# Editing a nanobody against an XRE-family helix-turn-helix regulator

The target was a Nitrobacteraceae transcriptional regulator with an XRE-family HTH domain: MRKAGDDIVKDTFGRKVRELRLSLSMSQADLADRTETRQAFISEIERGEANPTLDSILRIATALGVEVVELFDSRQ

The starting binder was a nanobody (VHH): QVQLQESGGGLVQAGGSLRLSCAASGSLSSSAAMGWYRQAPGKQREFVAISNNQEATYAGSVKGRFTISRDNAKNTVYLQMNSLEPEDTAVYYCNVVQRRRQYWGQGTQVTVSA

In silico complex, binder last:
């Protein structure tokens, strides 16, 4: 069961991660390697189904070459 | 447009050290991801390390032996490779990610002899 408020934030994060990863021609496995995590976790993140730690979020932002705030920007 | 030039590769005995450099031409943002990959003959390209100067992620096989660092004044990223093993033999490629683009260097050969 999804919580309404948490789901919106997780959906935004997942969508931004997927959009940036795809714009860089990275596979989910590539991103997982760059972030010391499993491909399955990247997939869960992109579907809005994960609850990543702050450290995981920081590693993802670093791997994608963006600031953390960009991963939570609901525009575009 | 970013162009990358690696240097510092060579032949070294097991247990030795090398420092790789990658100089970037063009403008780098403060959030640019800079890092290293490697490819041994007959193997897939594999991740080695990525970071800015404050945070770094390393492949498990190199953690504790390799250190990535960056000199912003020179637009250069370094990979200090210590305690080298024959299994570290590969072509090492510089990688930069910024502004929704990926850039790769031409590679520099590292050969570690027993």

The site was largely helical. Target Arg34 lay among binder Tyr37, Phe47, Ile50 and Asn95, and target Glu36 paired with the binder's framework Lys63. CDR1 met the target loop from Gly65 to Glu67, while CDR3 covered target Leu20 and Leu24. Numbering is sequential along each chain and follows no antibody scheme.

All structures and changes in binding here were computed, and none was measured. Each variant was made from, and compared with, the best design so far, called the incumbent.

## 1. N52T+R100H

Binder Asn52, in CDR2, grazed target Thr62. Arg100, in CDR3, lay against target Leu20 and formed a salt bridge with Glu70, close to the like charge of Lys16. With both replaced, predicted binding was much weaker. No reliable pose emerged, and the loss could not be assigned to either edit.

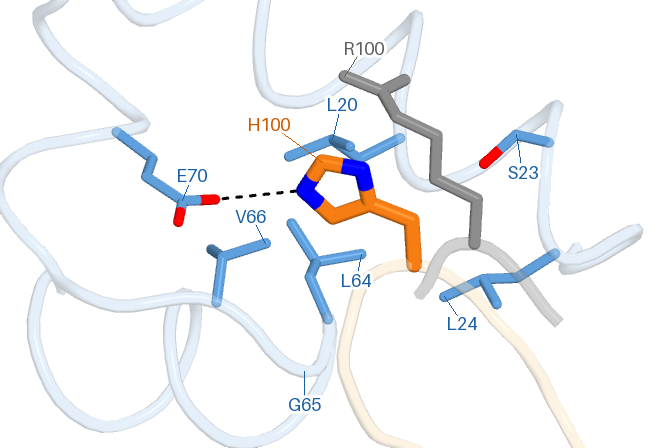
R100H near target Leu20, Leu24 and Glu70, with the old side chain gray, the new one orange and target residues blue. Here and below, any dashes link polar atoms that lie close in one sampled model; a bond that most other predictions lack is treated as absent in the text.

## 2. N52Q

This edit lengthened binder Asn52, with its light touch on target Thr62, by one methylene. Predicted affinity fell sharply. The complex could not be placed with confidence, and so faint an original contact did little to explain the result.

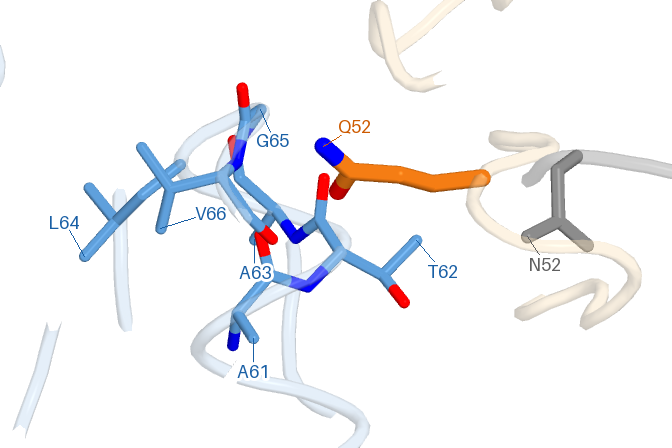
N52Q, laid onto the incumbent's pose, beside target residues Ala61 to Val66.

## 3. E55M

Binder Glu55, in CDR2, only brushed target Leu58 and Thr62. Methionine made predicted binding much stronger, and this variant became the incumbent. Met55 packed against target Leu58, Arg59 and Thr62, and the backbone of binder Tyr58 gained a hydrogen bond to target Glu36. A flexible, nonpolar chain probably suited this helix face better than a carboxylate, which is costly to strip of water.

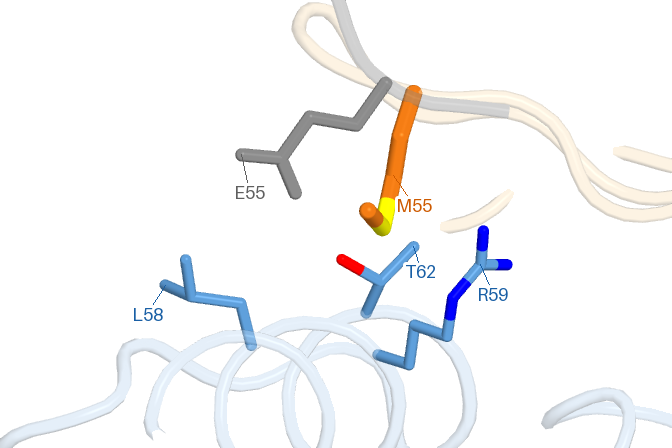
E55M beside target Leu58, Arg59 and Thr62.

## 4. Q102H

Binder Gln102, in CDR3, rested on target Leu24 and hydrogen-bonded to its backbone. With histidine there, predicted affinity fell steeply. There was no dependable pose to inspect, but a rigid ring may have been unable to supply both contacts.

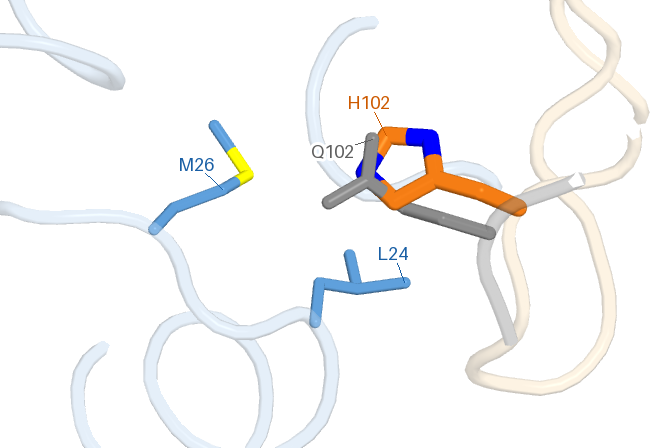
Q102H near target Leu24 and Met26.

## 5. Q102N

Here the amide that binder Gln102 offered to target Leu24 was put on a shorter chain. Predicted binding was far weaker. Asn102 kept the backbone hydrogen bond but lost the packing, and binder Thr57 came away from target Thr35. Glutamine's extra methylene apparently mattered, for reach or for contact with the leucine.

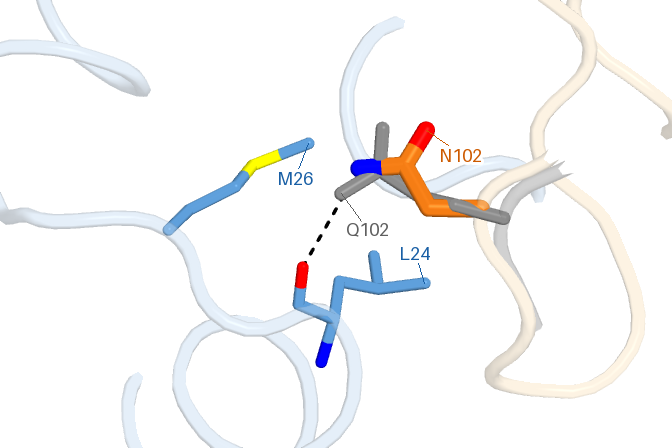
Q102N beside target Leu24 and Met26.

## 6. Q54E+M55L

In CDR2, Gln54 had no lasting target contact, while Met55 lay across target Leu58, Arg59 and Thr62. Predicted affinity was essentially unchanged, and the incumbent stayed. Glu54 found no partner either. Leu55 touched target Arg59 and Thr62, and binder Gln102 lost its packing on target Leu24. Leucine seemed a workable nonpolar substitute, though it was not tested alone.

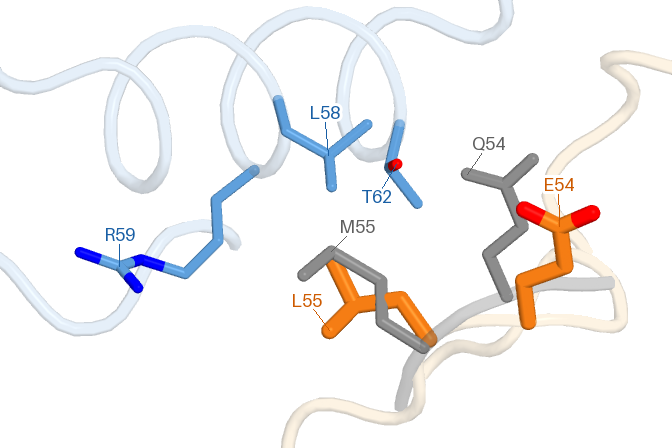
Q54E+M55L with target Leu58, Arg59 and Thr62.

## 7. M55Y

An aromatic ring replaced binder Met55 over target Leu58, Arg59 and Thr62. Predicted binding weakened. Tyr55 retained only the Arg59 contact, suggesting that a broad, stiff side chain followed the helix surface less well than an aliphatic one.

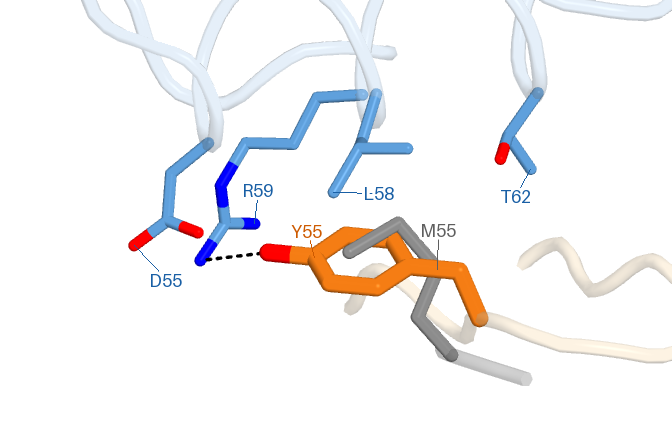
M55Y near target Asp55, Leu58, Arg59 and Thr62.

## 8. T57Y+N95Q

Binder Thr57, in CDR2, sat against target Arg34, Thr35 and Glu36, and Asn95, in CDR3, hydrogen-bonded to that arginine. Predicted affinity fell a long way. Tyr57 lay on target Arg59 and Thr62 instead, binder Met55 lost both those contacts, and Gln95 scarcely met Arg34. The backbone bond from binder Tyr58 to target Glu36 also went. Tyrosine may have displaced methionine, but either edit could have caused the loss.

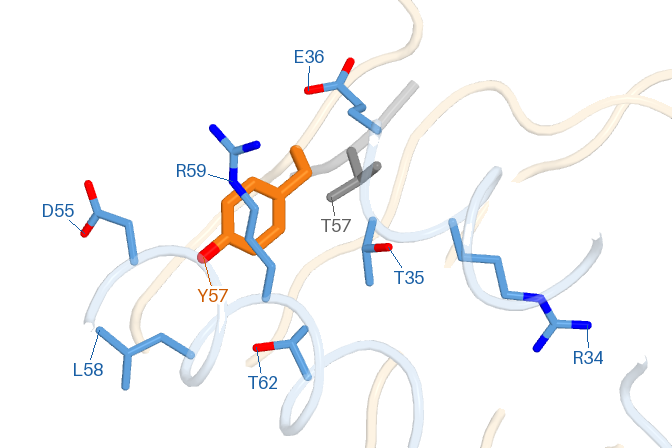
T57Y among target Arg34, Thr35, Glu36, Arg59 and Thr62.

## 9. R100V

In the incumbent, binder Arg100 formed salt bridges with target Glu19 and Glu70 and leaned on Leu20, still near Lys16. Valine left predicted binding much weaker, with no trustworthy pose. Arginine's reach and charge pairing probably outweighed any repulsion from the lysine.

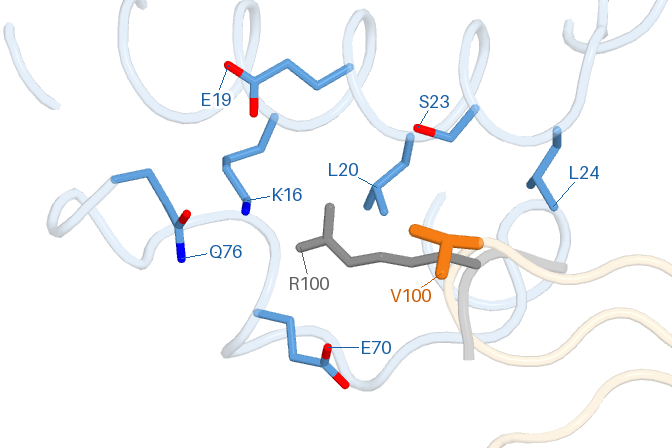
R100V with target Lys16, Glu19, Leu20 and Glu70.

## 10. A33S

Binder Ala33, in CDR1, made only glancing contact with target Arg34, Thr62 and Gly65. Predicted affinity rose, and A33S joined E55M in the incumbent. Ser33 hydrogen-bonded to target Arg34 and to the backbone of Thr62. Its hydroxyl seemed to satisfy nearby polar groups while adding very little bulk.

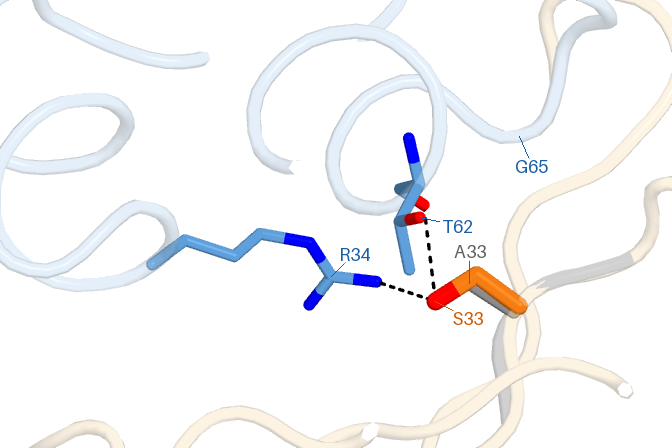
A33S among target Arg34, Thr62 and Gly65.

## 11. Q102E

Binder Gln102, bonded to and packed against target Leu24, was exchanged for its acidic counterpart. The result was far weaker predicted binding. Glu102 left the leucine for a salt bridge with target Arg34. Binder Tyr37 and Val97 gained packing, but Ser33 lost its bond to Arg34, Ile50 its packing there, and Ser30 its bond to target Glu67. A carboxylate cannot donate a hydrogen bond to a backbone carbonyl, and its new pairing may have disturbed the arginine's surroundings.

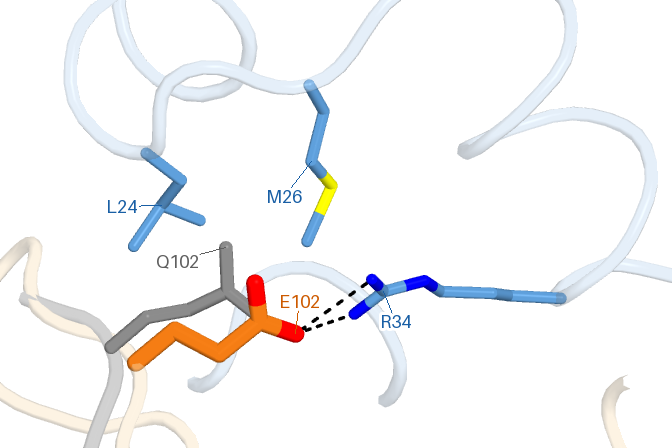
Q102E with target Leu24, Met26 and Arg34.

## 12. Q102I

A branched hydrocarbon took the place of binder Gln102 against target Leu24. Predicted affinity fell. Ile102 had no side-chain hydrogen bond to offer and hardly reached the leucine, so nonpolar character alone appeared insufficient here.

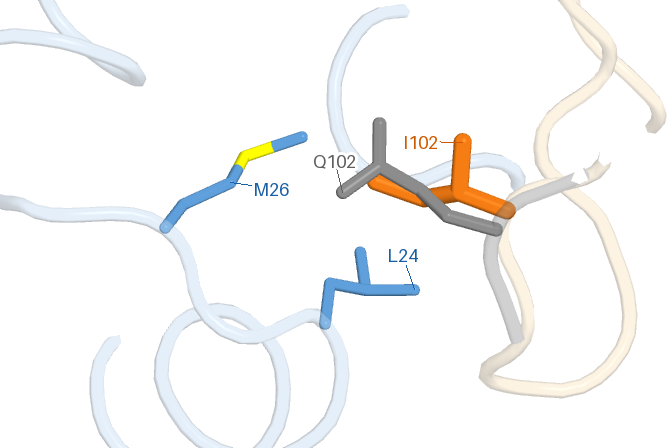
Q102I next to target Leu24 and Met26.

## 13. S31Y

Binder Ser31, in CDR1, hydrogen-bonded to the backbone of target Gly65 and lay along Val66 and Glu67. Tyrosine left predicted binding about the same and was not kept. It preserved the packing but bonded to Glu67 instead, while binder Ser30 lost its bond to that glutamate and Thr57 its bond to target Arg59. Gains and losses may have cancelled.

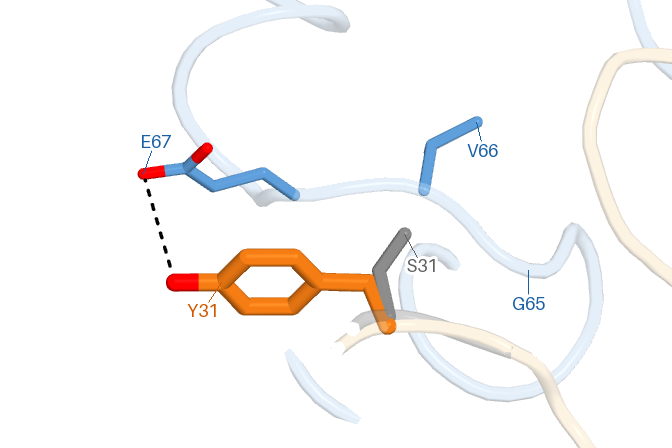
S31Y along target Gly65, Val66 and Glu67.

## 14. S31H

Histidine replaced the same binder serine on the target's Gly65 to Glu67 loop. Predicted affinity held roughly level, so the incumbent remained. His31 rested on target Val66 and Glu67 and bonded to the latter, which again lost its bond from binder Ser30. This position seemed to have room for larger polar side chains without profiting from them.

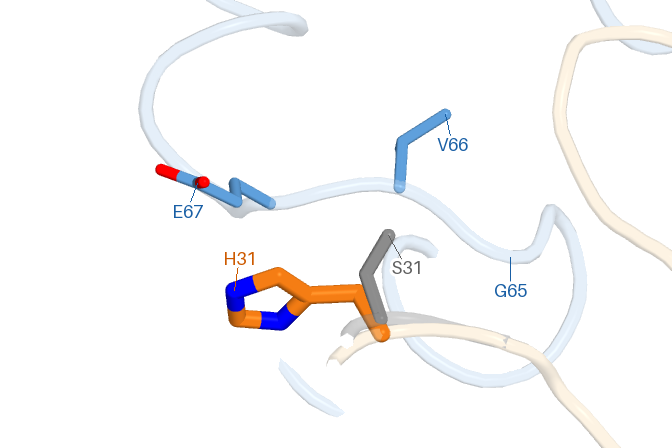
S31H beside target Gly65, Val66 and Glu67.

## 15. S33G+M55L

Binder Ser33 linked target Arg34 to the Thr62 backbone, and binder Met55 covered target Leu58, Arg59 and Thr62. Together the edits made predicted binding much weaker. Gly33 made neither hydrogen bond, and Leu55 kept only Leu58 and Arg59. Binder Ile50 and Thr57 also lost contacts, although Tyr37 and Arg100 gained some. Leucine's tolerance in variant 6 cast suspicion on glycine, but that edit was not isolated.

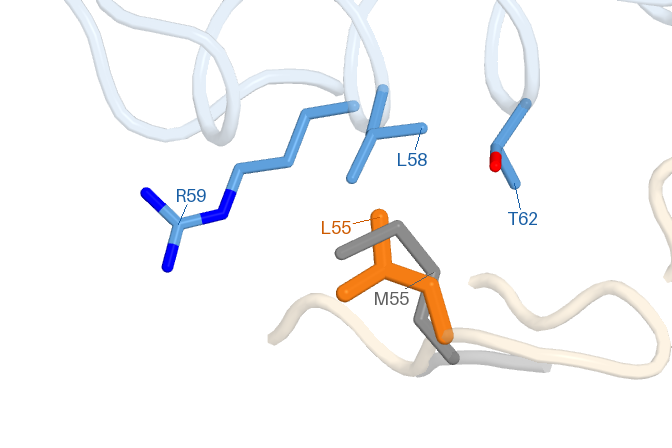
M55L against target Leu58, Arg59 and Thr62.

## 16. I50V+T57S

Each edit removed a methyl group from CDR2. Binder Ile50 had touched target Arg34, Thr62 and Ala63, while binder Thr57 lay on target Thr35 and Glu36 and bonded to Arg59. Predicted binding was stronger, and both edits entered the incumbent.

Val50 touched only Arg34, and Ser57 kept the Glu36 contact and the Arg59 bond. The backbone of binder Ala56 gained a bond to Arg59, while Met55 left Thr62. Smaller side chains may have let the loop settle more favorably, though their separate contributions were unresolved.

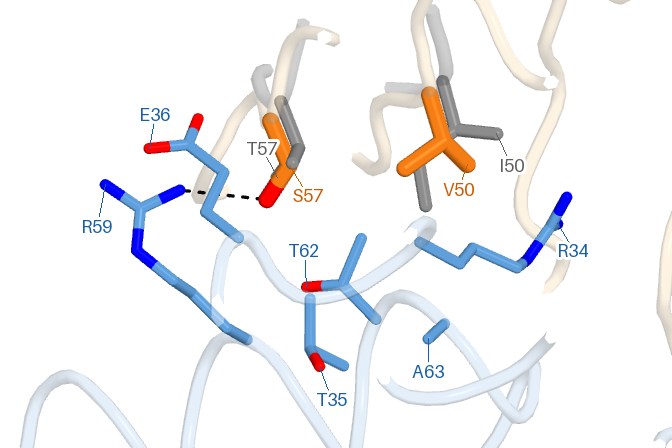
I50V+T57S with target Arg34, Glu36, Arg59, Thr62 and Ala63.

## 17. V50Q+M55I

Binder Val50 rested on target Arg34, and binder Met55 on target Leu58 and Arg59. With this pair of edits, predicted affinity fell. Both positions kept their partners, Gln50 added target Ala63, and further contacts formed elsewhere, but binder Ser33 lost its bond to Arg34. That loss may have outweighed the gains, although the contacts did not settle the cause or the edit responsible.

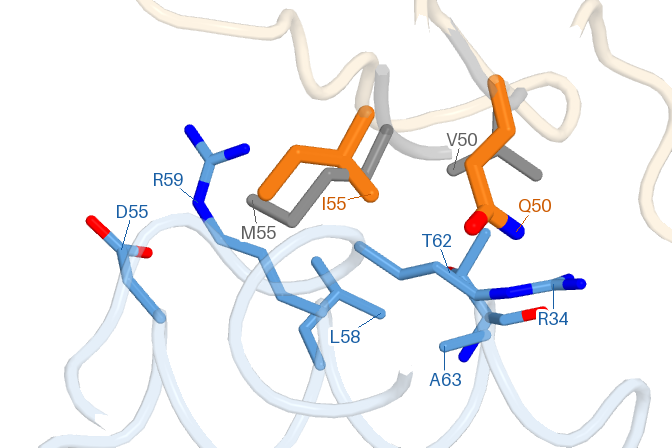
V50Q+M55I near target Arg34, Leu58, Arg59 and Ala63.

## 18. S33N

Binder Ser33 bonded to target Arg34 and the Thr62 backbone, and also nestled against that threonine. Asparagine gave far weaker predicted binding. It kept both bonds and added one to the target Ala63 backbone, while binder Ser57 gained one to the Arg34 backbone, but the Thr62 packing disappeared. The hydrogen bonds did not explain the loss; crowding or the cost of burying a larger amide might have.

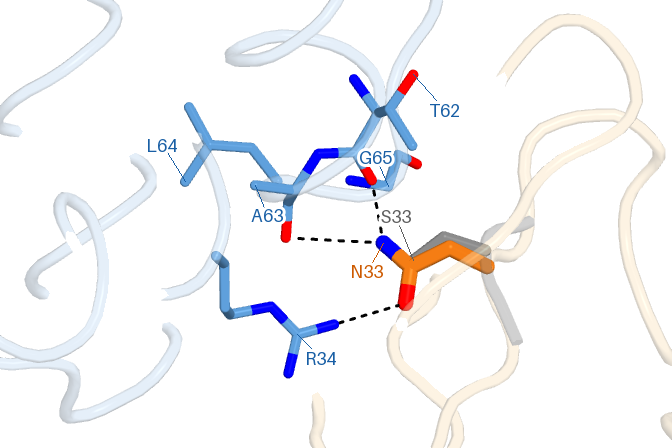
S33N among target Arg34, Thr62 and Ala63.

## The final design and what the target wants

The best design was variant 16, carrying A33S+I50V+E55M+T57S, with predicted binding far stronger than at the start and a confidently modelled interface.

Its sequence was: QVQLQESGGGLVQAGGSLRLSCAASGSLSSSASMGWYRQAPGKQREFVAVSNNQMASYAGSVKGRFTISRDNAKNTVYLQMNSLEPEDTAVYYCNVVQRRRQYWGQGTQVTVSA

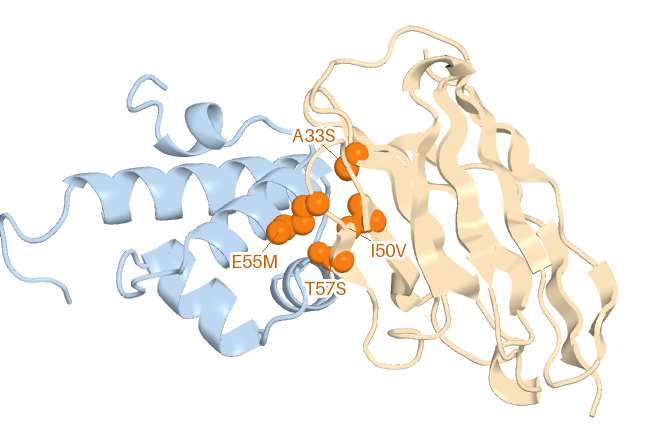
The final complex, with the target pale blue, the binder pale orange and side chains that differ from the start as orange spheres.

The predictions favored compact side chains around target Arg34: serine at binder position 33, bridging to the target Thr62 backbone, alongside the retained Tyr37, Phe47 and Asn95. Over target Leu58 and Arg59, they favored an aliphatic residue at binder position 55, methionine or possibly leucine, with Val50 and Ser57 preferred as a pair and Asn52 left alone. In CDR3, they favored the long, positive Arg100 near target Leu20 and its acidic neighbors, and the neutral amide of Gln102 on target Leu24. Binder position 31 was permissive, accepting tyrosine or histidine.

The predictions disfavored glutamate or tyrosine at binder position 55, asparagine at 33, glutamine at 52, valine at 100 and every replacement tried at 102. An extra hydrogen bond or salt bridge did not by itself raise predicted affinity, which seemed to depend more on how well a side chain fitted among its neighbors.